Scientist: The surface this nanobody covers on dTTP/UTP pyrophosphatase is a helix, the loop after it and a nearby helical patch.

The target sequence is: MASSSPRRQELLKQLGLEFESYAPEIDESVQYNETVEAYVERLAREKANTILQQFPQSIIIAADTSLSIDGKIIGKPESKQHAFDIWSTLSGRRHDVFSGICVAASNAIHSCVVKTSVEFQTLSMADMELYWATGEPLGKAGAYAIQGIAAQFIPRIEGSYTNVVGLPLFETIQLLKRVKAFN

The starting binder is: QVQLVESGGGLVQAGASLRLSCAASGSISNSIYGANGWYRQAPGKQRELVAAILIDTGEPNYADSVKGRFTISRDRAKNMVYLQMNSLKPEDTAVYYCNFFEYFRGSGSMSWGQGTQVTVSS

Modelled complex:
Amino acid sequence: MASSSPRRQELLKQLGLEFESYAPEIDESVQYNETVEAYVERLAREKANTILQQFPQSIIIAADTSLSIDGKIIGKPESKQHAFDIWSTLSGRRHDVFSGICVAASNAIHSCVVKTSVEFQTLSMADMELYWATGEPLGKAGAYAIQGIAAQFIPRIEGSYTNVVGLPLFETIQLLKRVKAFN
Amino acid sequence: QVQLVESGGGLVQAGASLRLSCAASGSISNSIYGANGWYRQAPGKQRELVAAILIDTGEPNYADSVKGRFTISRDRAKNMVYLQMNSLKPEDTAVYYCNFFEYFRGSGSMSWGQGTQVTVSS
């Protein structure tokens, strides 16, 4: 099984699945005029295909997750100020979390895109200072992790909680069932 | 108040490794959240967070510039925090500060060490 992050590995472990983890090497550049939906699904499929070529007798799970607001992808913070700029954009608004999921085997490849809407409360400068000091925002798209300390800032979501964490487990299992039904 | 003392800095060549240590002492409140962090400050730049580890869970987090090269760890029994720095680059040259952050009842506090110089020559 392919995994690109510790969070996705922990989510799969919650289901009691036995798996091996491999980091795929692919070009993650956004293509011209590519929507966020198309981008995350394409990357999930490319990650799965790359690992499937190495392990053609295995079932491969791959995913890619991007945050979007105002039609723009929200990346990881490169600095404290960048994190504050991200949070200022998210403050008091909704944004979307998109994940592409792919489950692939030699005889079947299935993918989907999962969208979840996440609402942030209005964030004060004090909120941002305290949250940055925890270190949780480092290496996180959108500079937050819903499963952690940032949960206190999120009054509601519409969609899949596990999607916001990094791997939509419901949809992942549905794709696994489809692949196993062919085998 | 938590008191922090760093050690392990020095001058090394690019590609080398260093291990920074931070000894913590003093009283810790009944905080809901706490973290140990390593910050760095290069000449003429602002202090930046490089790595942090949550006290309760041990979950580490890294800035992208050091991910895969640096490892933060903690020895709870000895009240020690470490930063293993591998594959050092000249851009890693800075004063490195250990910190302790705790969050309690909507308040946060930070304690800082005095810093240890790391210099990476090309």

What holds them together?

Colleague: These structures and binding effects are all model predictions, with no assay behind them. Numbering is sequential along each chain, so residues beyond 122 always belong to the target. The binder's CDR3 lies against Leu130, Ala133 and Thr134 of the helix, CDR2 meets the loop from Gly135 to Lys140, and CDR1 reaches Thr134 and Ile149.

Scientist: The first round puts threonine in place of the binder's Tyr33. Does predicted binding go down?

Colleague: Yes, it goes down. This CDR1 tyrosine rests against the target's Ile149, while threonine makes no lasting contact, probably because it is too short.

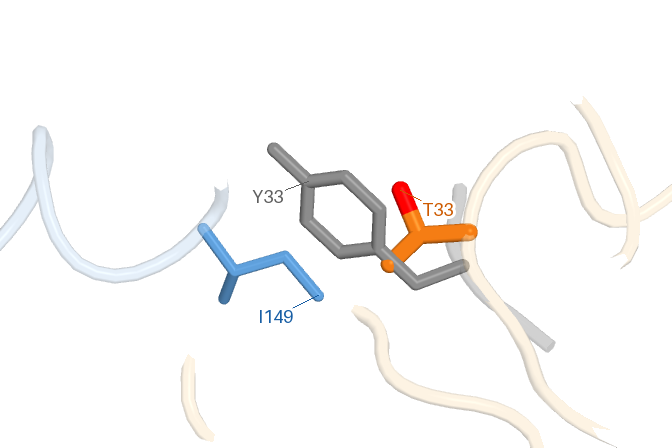
Threonine in place of Tyr33 near Ile149, with the old side chain gray, the new one orange and target residues blue. Throughout, dashed lines are the polar contacts of just the one model drawn; the text goes by what most predictions agree on, which may be fewer bonds.

Scientist: Is a variant with lysine in place of Gly106, aspartate in place of Ser107 and alanine in place of Gly108 predicted to bind better?

Colleague: No, worse. These CDR3 residues only graze the target's Leu130, and the variant has no reliable placement. Losing two flexible glycines may strain the loop, but the changes can't be separated.

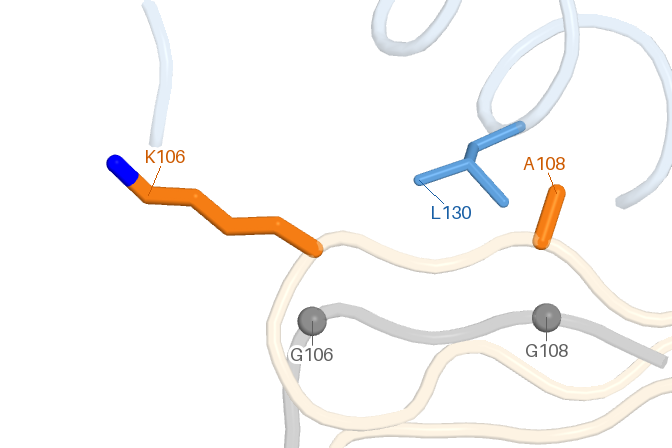
Lysine in place of Gly106 and alanine in place of Gly108, near Leu130.

Scientist: With just arginine in place of Gly108, is affinity gained or lost?

Colleague: Much is predicted to be lost. Glycine brushes Leu130, whereas with arginine the binding arrangement becomes uncertain. A long, charged side chain may fit poorly beside that hydrophobic residue, or the turn may need glycine's flexibility.

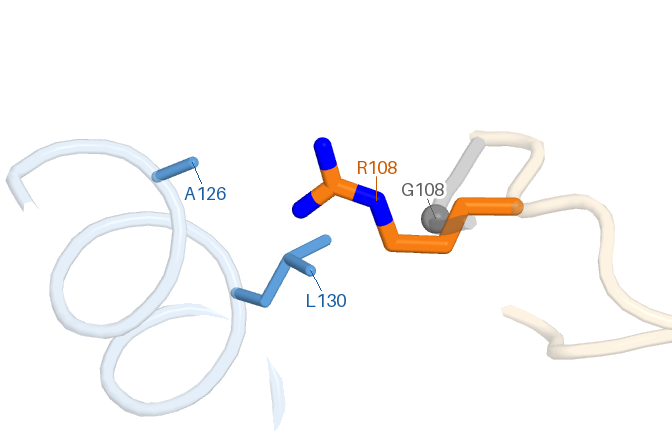
Arginine in place of Gly108, overlaid on the earlier pose, with Ala126 and Leu130.

Scientist: How does leucine in place of Tyr33, histidine in place of Tyr103 and aspartate in place of Gly108 stack up against the running best?

Colleague: Far behind in predicted binding, with no dependable pose. The tyrosines cover Ile149 and Leu130 respectively. Shrinking both while adding charge near Leu130 plausibly weakens the hydrophobic contact, so the starting design stays.

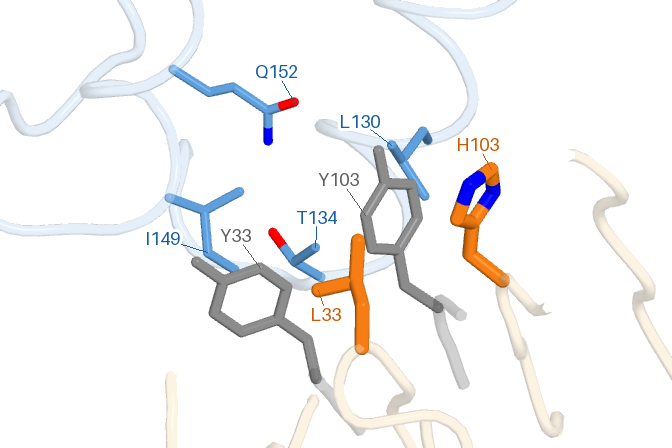
Leucine in place of Tyr33 and histidine in place of Tyr103, with Leu130, Thr134, Ile149 and Gln152.

Scientist: After putting valine in place of Phe101, does predicted binding drop?

Colleague: No, it rises sharply. This CDR3 phenylalanine contacts Leu130, Ala133 and Thr134, and valine keeps only the last two, but the surroundings rearrange. The binder's Tyr39 meets Ala133, Glu59 forms a salt bridge with Lys140, and Asn61 hydrogen-bonds to the Gly135 backbone. The binder's Lys67 also leaves the like-charged target Lys76.

Tyr33 lets go of Ile149, and Tyr103 moves from Leu130 to Ile149 and Gln152. I infer that the bulky ring keeps the binder from seating well. The valine variant becomes the running best.

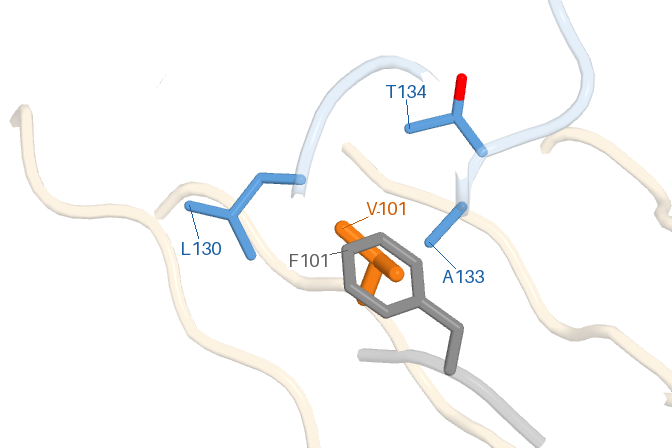
Valine in place of Phe101, with Leu130, Ala133 and Thr134.

Scientist: Is the binder predicted to improve with leucine in place of Gly34, methionine in place of Leu54 and aspartate in place of Asn61?

Colleague: No, it is predicted to be much worse, and it can't be placed with confidence. Gly34 and Leu54 make only glancing contacts, but Asn61 in CDR2 hydrogen-bonds to Gly135 and Lys140 and lies against Leu138. Aspartate lacks its side-chain hydrogen-bond donor and brings negative charge near the target's Glu136, which is one possible cause.

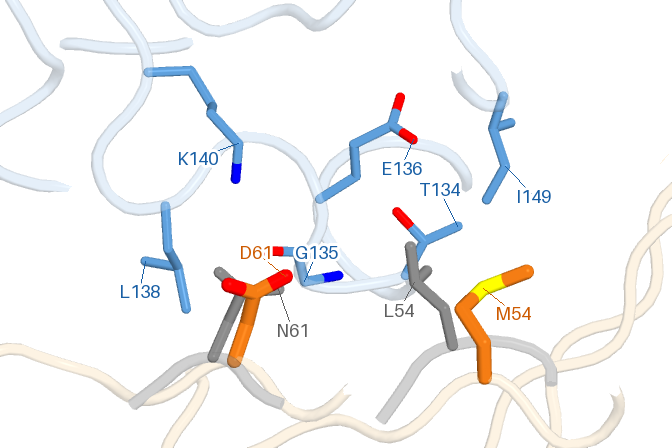
Aspartate in place of Asn61 and methionine in place of Leu54, with Thr134, Gly135, Glu136, Leu138, Lys140 and Ile149.

Scientist: Does affinity gain or lose from leucine in place of Asn61, isoleucine in place of Val101 and lysine in place of Tyr103?

Colleague: The prediction is a heavy loss, with no trustworthy pose. Leucine can't make asparagine's side-chain hydrogen bonds, isoleucine adds bulk by Ala133 and Thr134, and lysine swaps the ring against Ile149 for a charge. Any of them could be responsible.

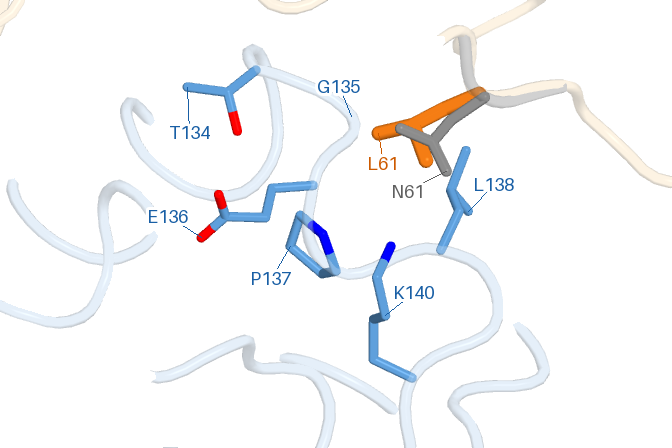
Leucine in place of Asn61, overlaid on the earlier pose, with target residues Thr134 through Leu138 and Lys140.

Scientist: How does leucine in place of Asn99 compare with the running best?

Colleague: Roughly level in predicted binding. At the base of CDR3, leucine turns a faint contact with Ala133 into real packing. Tyr103 gains a hydrogen bond to the Tyr131 backbone, while Asn61 loses its bond to Gly135. These may cancel, and the change isn't kept.

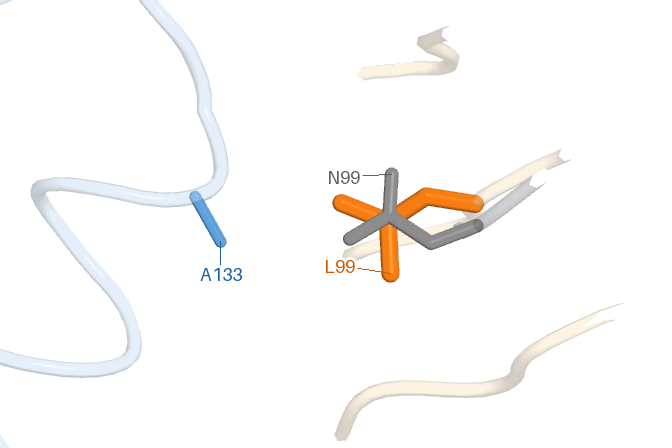
Leucine in place of Asn99, with Ala133.

Scientist: With glutamine in place of Tyr33 and tryptophan in place of Tyr103, does predicted binding fall?

Colleague: No, it goes up. Tyr33 has no stable contact by now, and glutamine just skims Ile149 and Gln152. Tryptophan keeps Tyr103's contacts with those two, adds Leu130, Tyr131 and Thr134, and hydrogen-bonds to Gln152. Val101 also reaches Leu130.

The broad indole seems suited to spanning both helical patches, though neither change is tested alone. Both enter the running best.

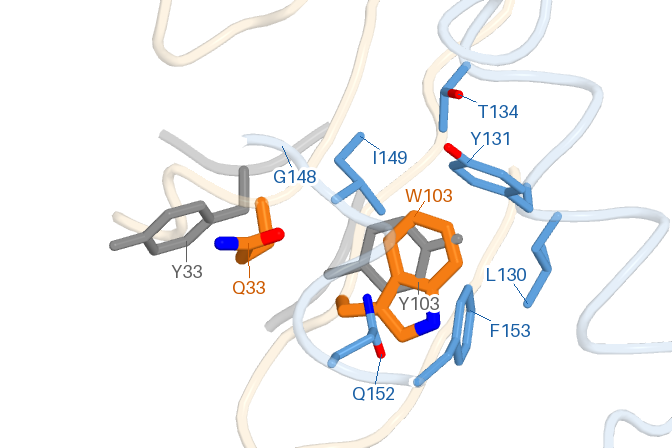
Tryptophan in place of Tyr103 and glutamine in place of Tyr33, with Leu130, Tyr131, Thr134, Ile149, Gln152 and Phe153.

Scientist: Is proline in place of Gly34 with threonine in place of Asn61 predicted to make a better binder?

Colleague: No, a far worse one, whose position on the target is unclear. Proline may distort CDR1 where glycine grazes Ile149. Branched threonine may fit badly where asparagine lies against Gly135 and Leu138.

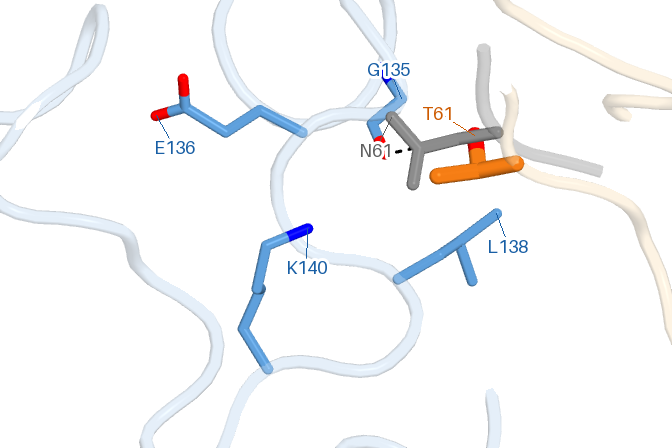
Threonine in place of Asn61, with Gly135, Glu136, Leu138 and Lys140.

Scientist: Take alanine in place of Gly34, glycine in place of Asn99 and arginine in place of Ser107. Is affinity gained or lost?

Colleague: It is predicted to be gained, and all three are carried forward. Their own contacts don't explain it: alanine still only brushes Ile149, glycine gives up a faint touch on Ala133, and residue 107 stays clear of the target.

Elsewhere, the binder's Tyr39 hydrogen-bonds to the Ala133 backbone, Leu54 settles against Glu136 and Trp103 reaches Phe153, although Met110 leaves Leu130. The loops may be seating differently.

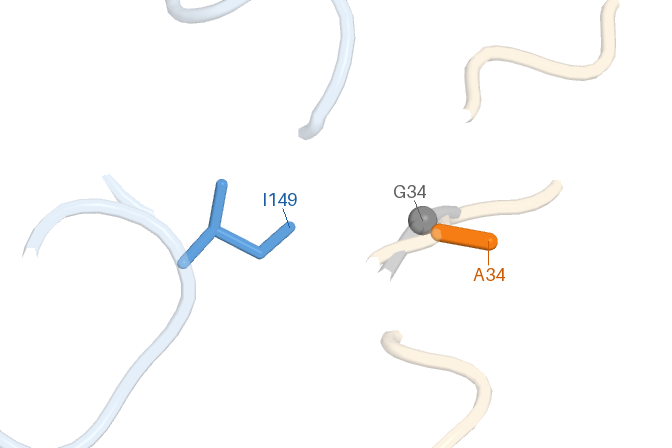
Alanine in place of Gly34, with Ile149.

Scientist: Where does valine in place of Ala35 with leucine in place of Glu59 stand against the running best?

Colleague: Behind it in predicted binding. Valine keeps alanine's contact with Thr134, but leucine can't replace the salt bridge to Lys140. The Leu54 contact with Glu136, the Asn61 bond to Gly135 and the Trp103 contact with Tyr131 also go. Lost charge pairing, extra bulk at Thr134 or both could explain it.

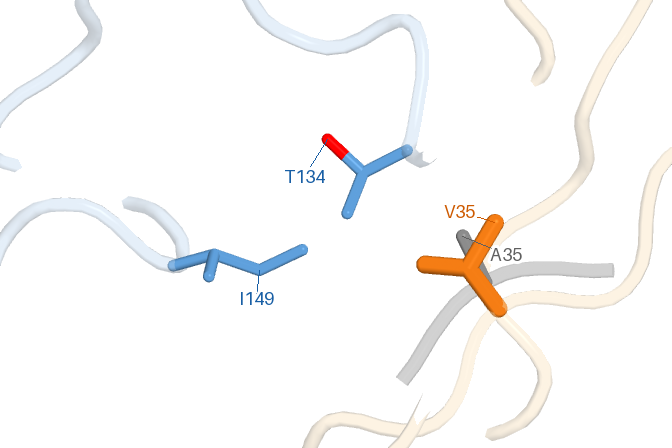
Valine in place of Ala35, with Thr134 and Ile149.

Scientist: After glycine in place of Ala52 and proline in place of Trp103, does predicted binding go down?

Colleague: Yes, steeply. Ala52 in CDR2 lightly touches Ala133, Thr134 and Gly135, while glycine brushes only Thr134. Proline retains Leu130, Thr134 and Ile149 and makes a backbone hydrogen bond to Gln152, but loses Tyr131 and Phe153. Asn61 loses its Gly135 bond too.

The binder's Arg105 finds the target's Gln121, Thr122 and Asp127, which isn't enough. Losing the large aromatic surface is the likelier cause.

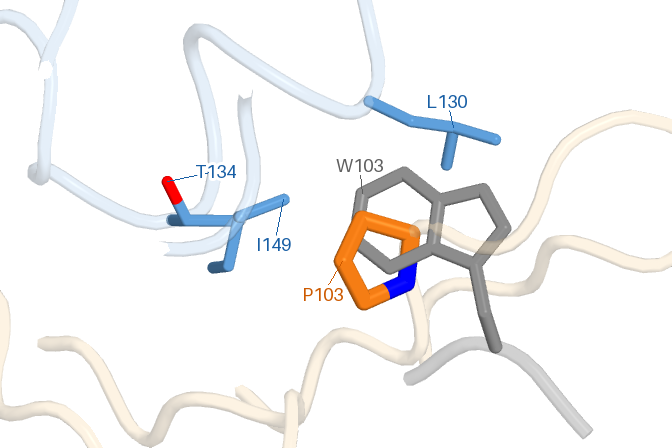
Proline in place of Trp103, with the old binder overlaid on the new pose, beside Leu130, Thr134 and Ile149.

Scientist: Is the variant with tyrosine in place of Gln33, isoleucine in place of Leu54 and valine in place of Gly108 predicted to be better?

Colleague: No, much worse, although each adds a contact. Tyrosine adds Gln152 to Ile149, isoleucine adds Ile149 to Glu136, and valine presses on Leu130. Meanwhile Val101 leaves Ala133, Asn61 loses its Gly135 bond, and the binder's Glu59 comes near the like-charged Glu136. The new packing may push the binder out of its better position.

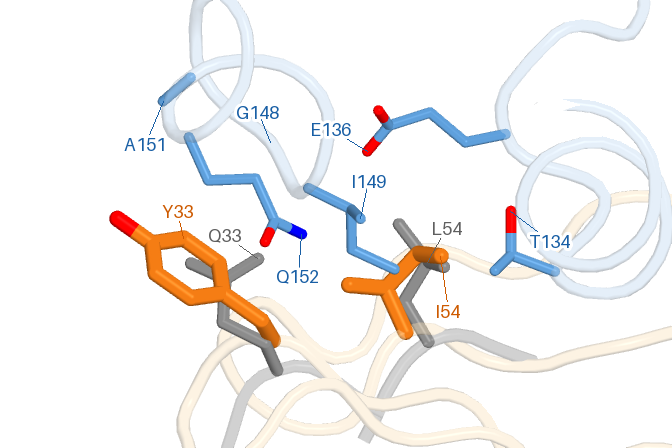
Tyrosine in place of Gln33 and isoleucine in place of Leu54, with Thr134, Glu136, Ile149 and Gln152.

Scientist: Does the binder gain or lose affinity with tryptophan in place of Ala34, leucine in place of Ala35 and glutamine in place of Glu59?

Colleague: It is expected to lose a great deal, and no convincing pose emerges. The alanines sit by Ile149 and Thr134, where big side chains may not fit, and glutamine removes the charge that pairs with Lys140.

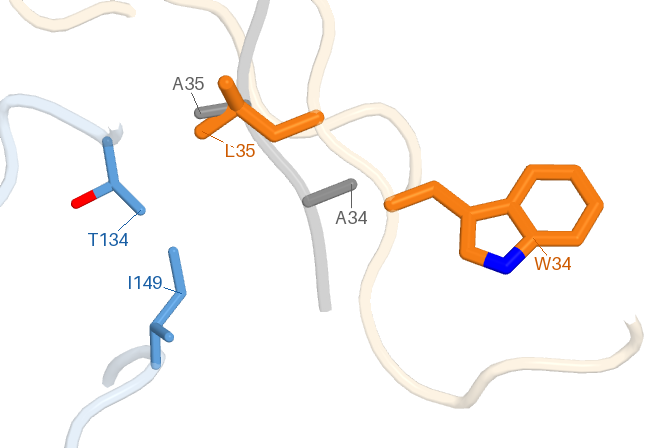
Leucine in place of Ala35 and tryptophan in place of Ala34, with Thr134 and Ile149.

Scientist: How does phenylalanine in place of Ala34, serine in place of Leu54 and tryptophan in place of Ser109 measure up?

Colleague: Far behind the running best, by prediction. The new rings only skim Ile149 and Leu130, as the small residues do. Serine loses leucine's contact with Glu136, and Trp103 slips off Phe153. The added bulk apparently buys nothing while useful packing disappears.

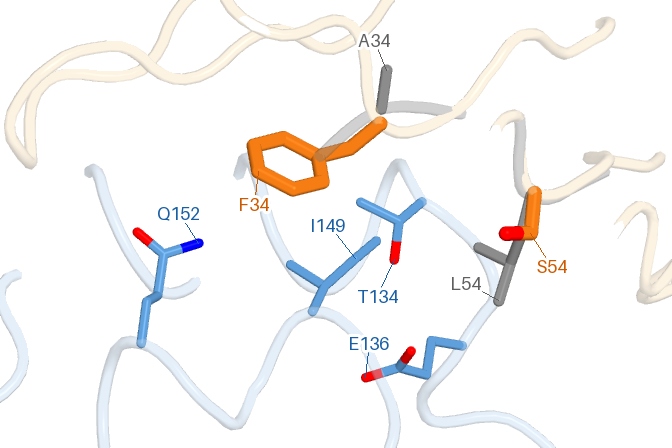
Serine in place of Leu54 and phenylalanine in place of Ala34, with Thr134, Glu136, Ile149 and Gln152.

Scientist: With glycine in place of both Asn61 and Ser109, does predicted binding decline?

Colleague: No, it stays about level, and the running best stands. Residue 109 still grazes Leu130. Gly61 gives up the hydrogen bond and only brushes Gly135 and Leu138, so that bond seems dispensable here. Earlier losses involving position 61 may reflect poorly fitting side chains or the accompanying changes.

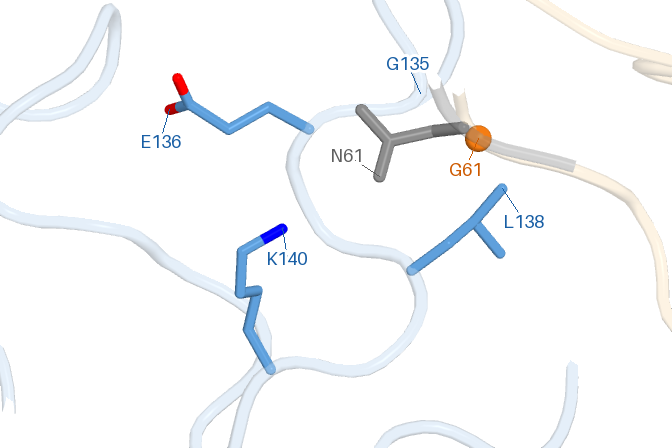
Glycine in place of Asn61, with Gly135, Glu136, Leu138 and Lys140.

Scientist: Which design is best overall?

Colleague: The one carrying Gln33, Ala34, Gly99, Val101, Trp103 and Arg107. It is predicted to bind far better than the start, with a confidently modelled interface.

Its sequence is: QVQLVESGGGLVQAGASLRLSCAASGSISNSIQAANGWYRQAPGKQRELVAAILIDTGEPNYADSVKGRFTISRDRAKNMVYLQMNSLKPEDTAVYYCGFVEWFRGRGSMSWGQGTQVTVSS

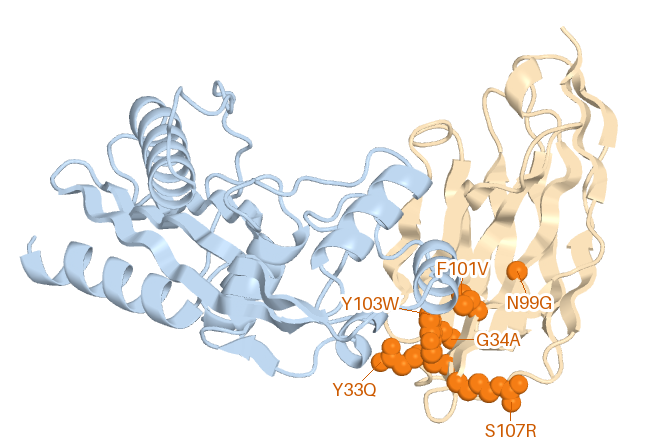
The final complex, with the target pale blue, the binder pale orange and side chains that differ from the start as orange spheres.

Scientist: What does this target want from a binder?

Colleague: The predictions favor a compact hydrophobic residue at binder position 101, against Leu130, Ala133 and Thr134, and tryptophan at 103, spanning from that helix to Ile149, Gln152 and Phe153. Valine at 101 is the only gain traced to a single change.

Around them, they favor small Ala35 against Thr134, Leu54 against Glu136, and acidic Glu59 opposite Lys140. Tyr39 and Met110 support the contact at Ala133, Leu49 covers Leu138, and Gln33 meets Ile149. Position 61 accepts asparagine or glycine.

They disfavor phenylalanine at 101 and arginine at 108, where glycine is the safest choice. With less certainty, since the changes come in groups, they also disfavor bulk at 34 and 35, a smaller residue at 103 and losing the charge at 59.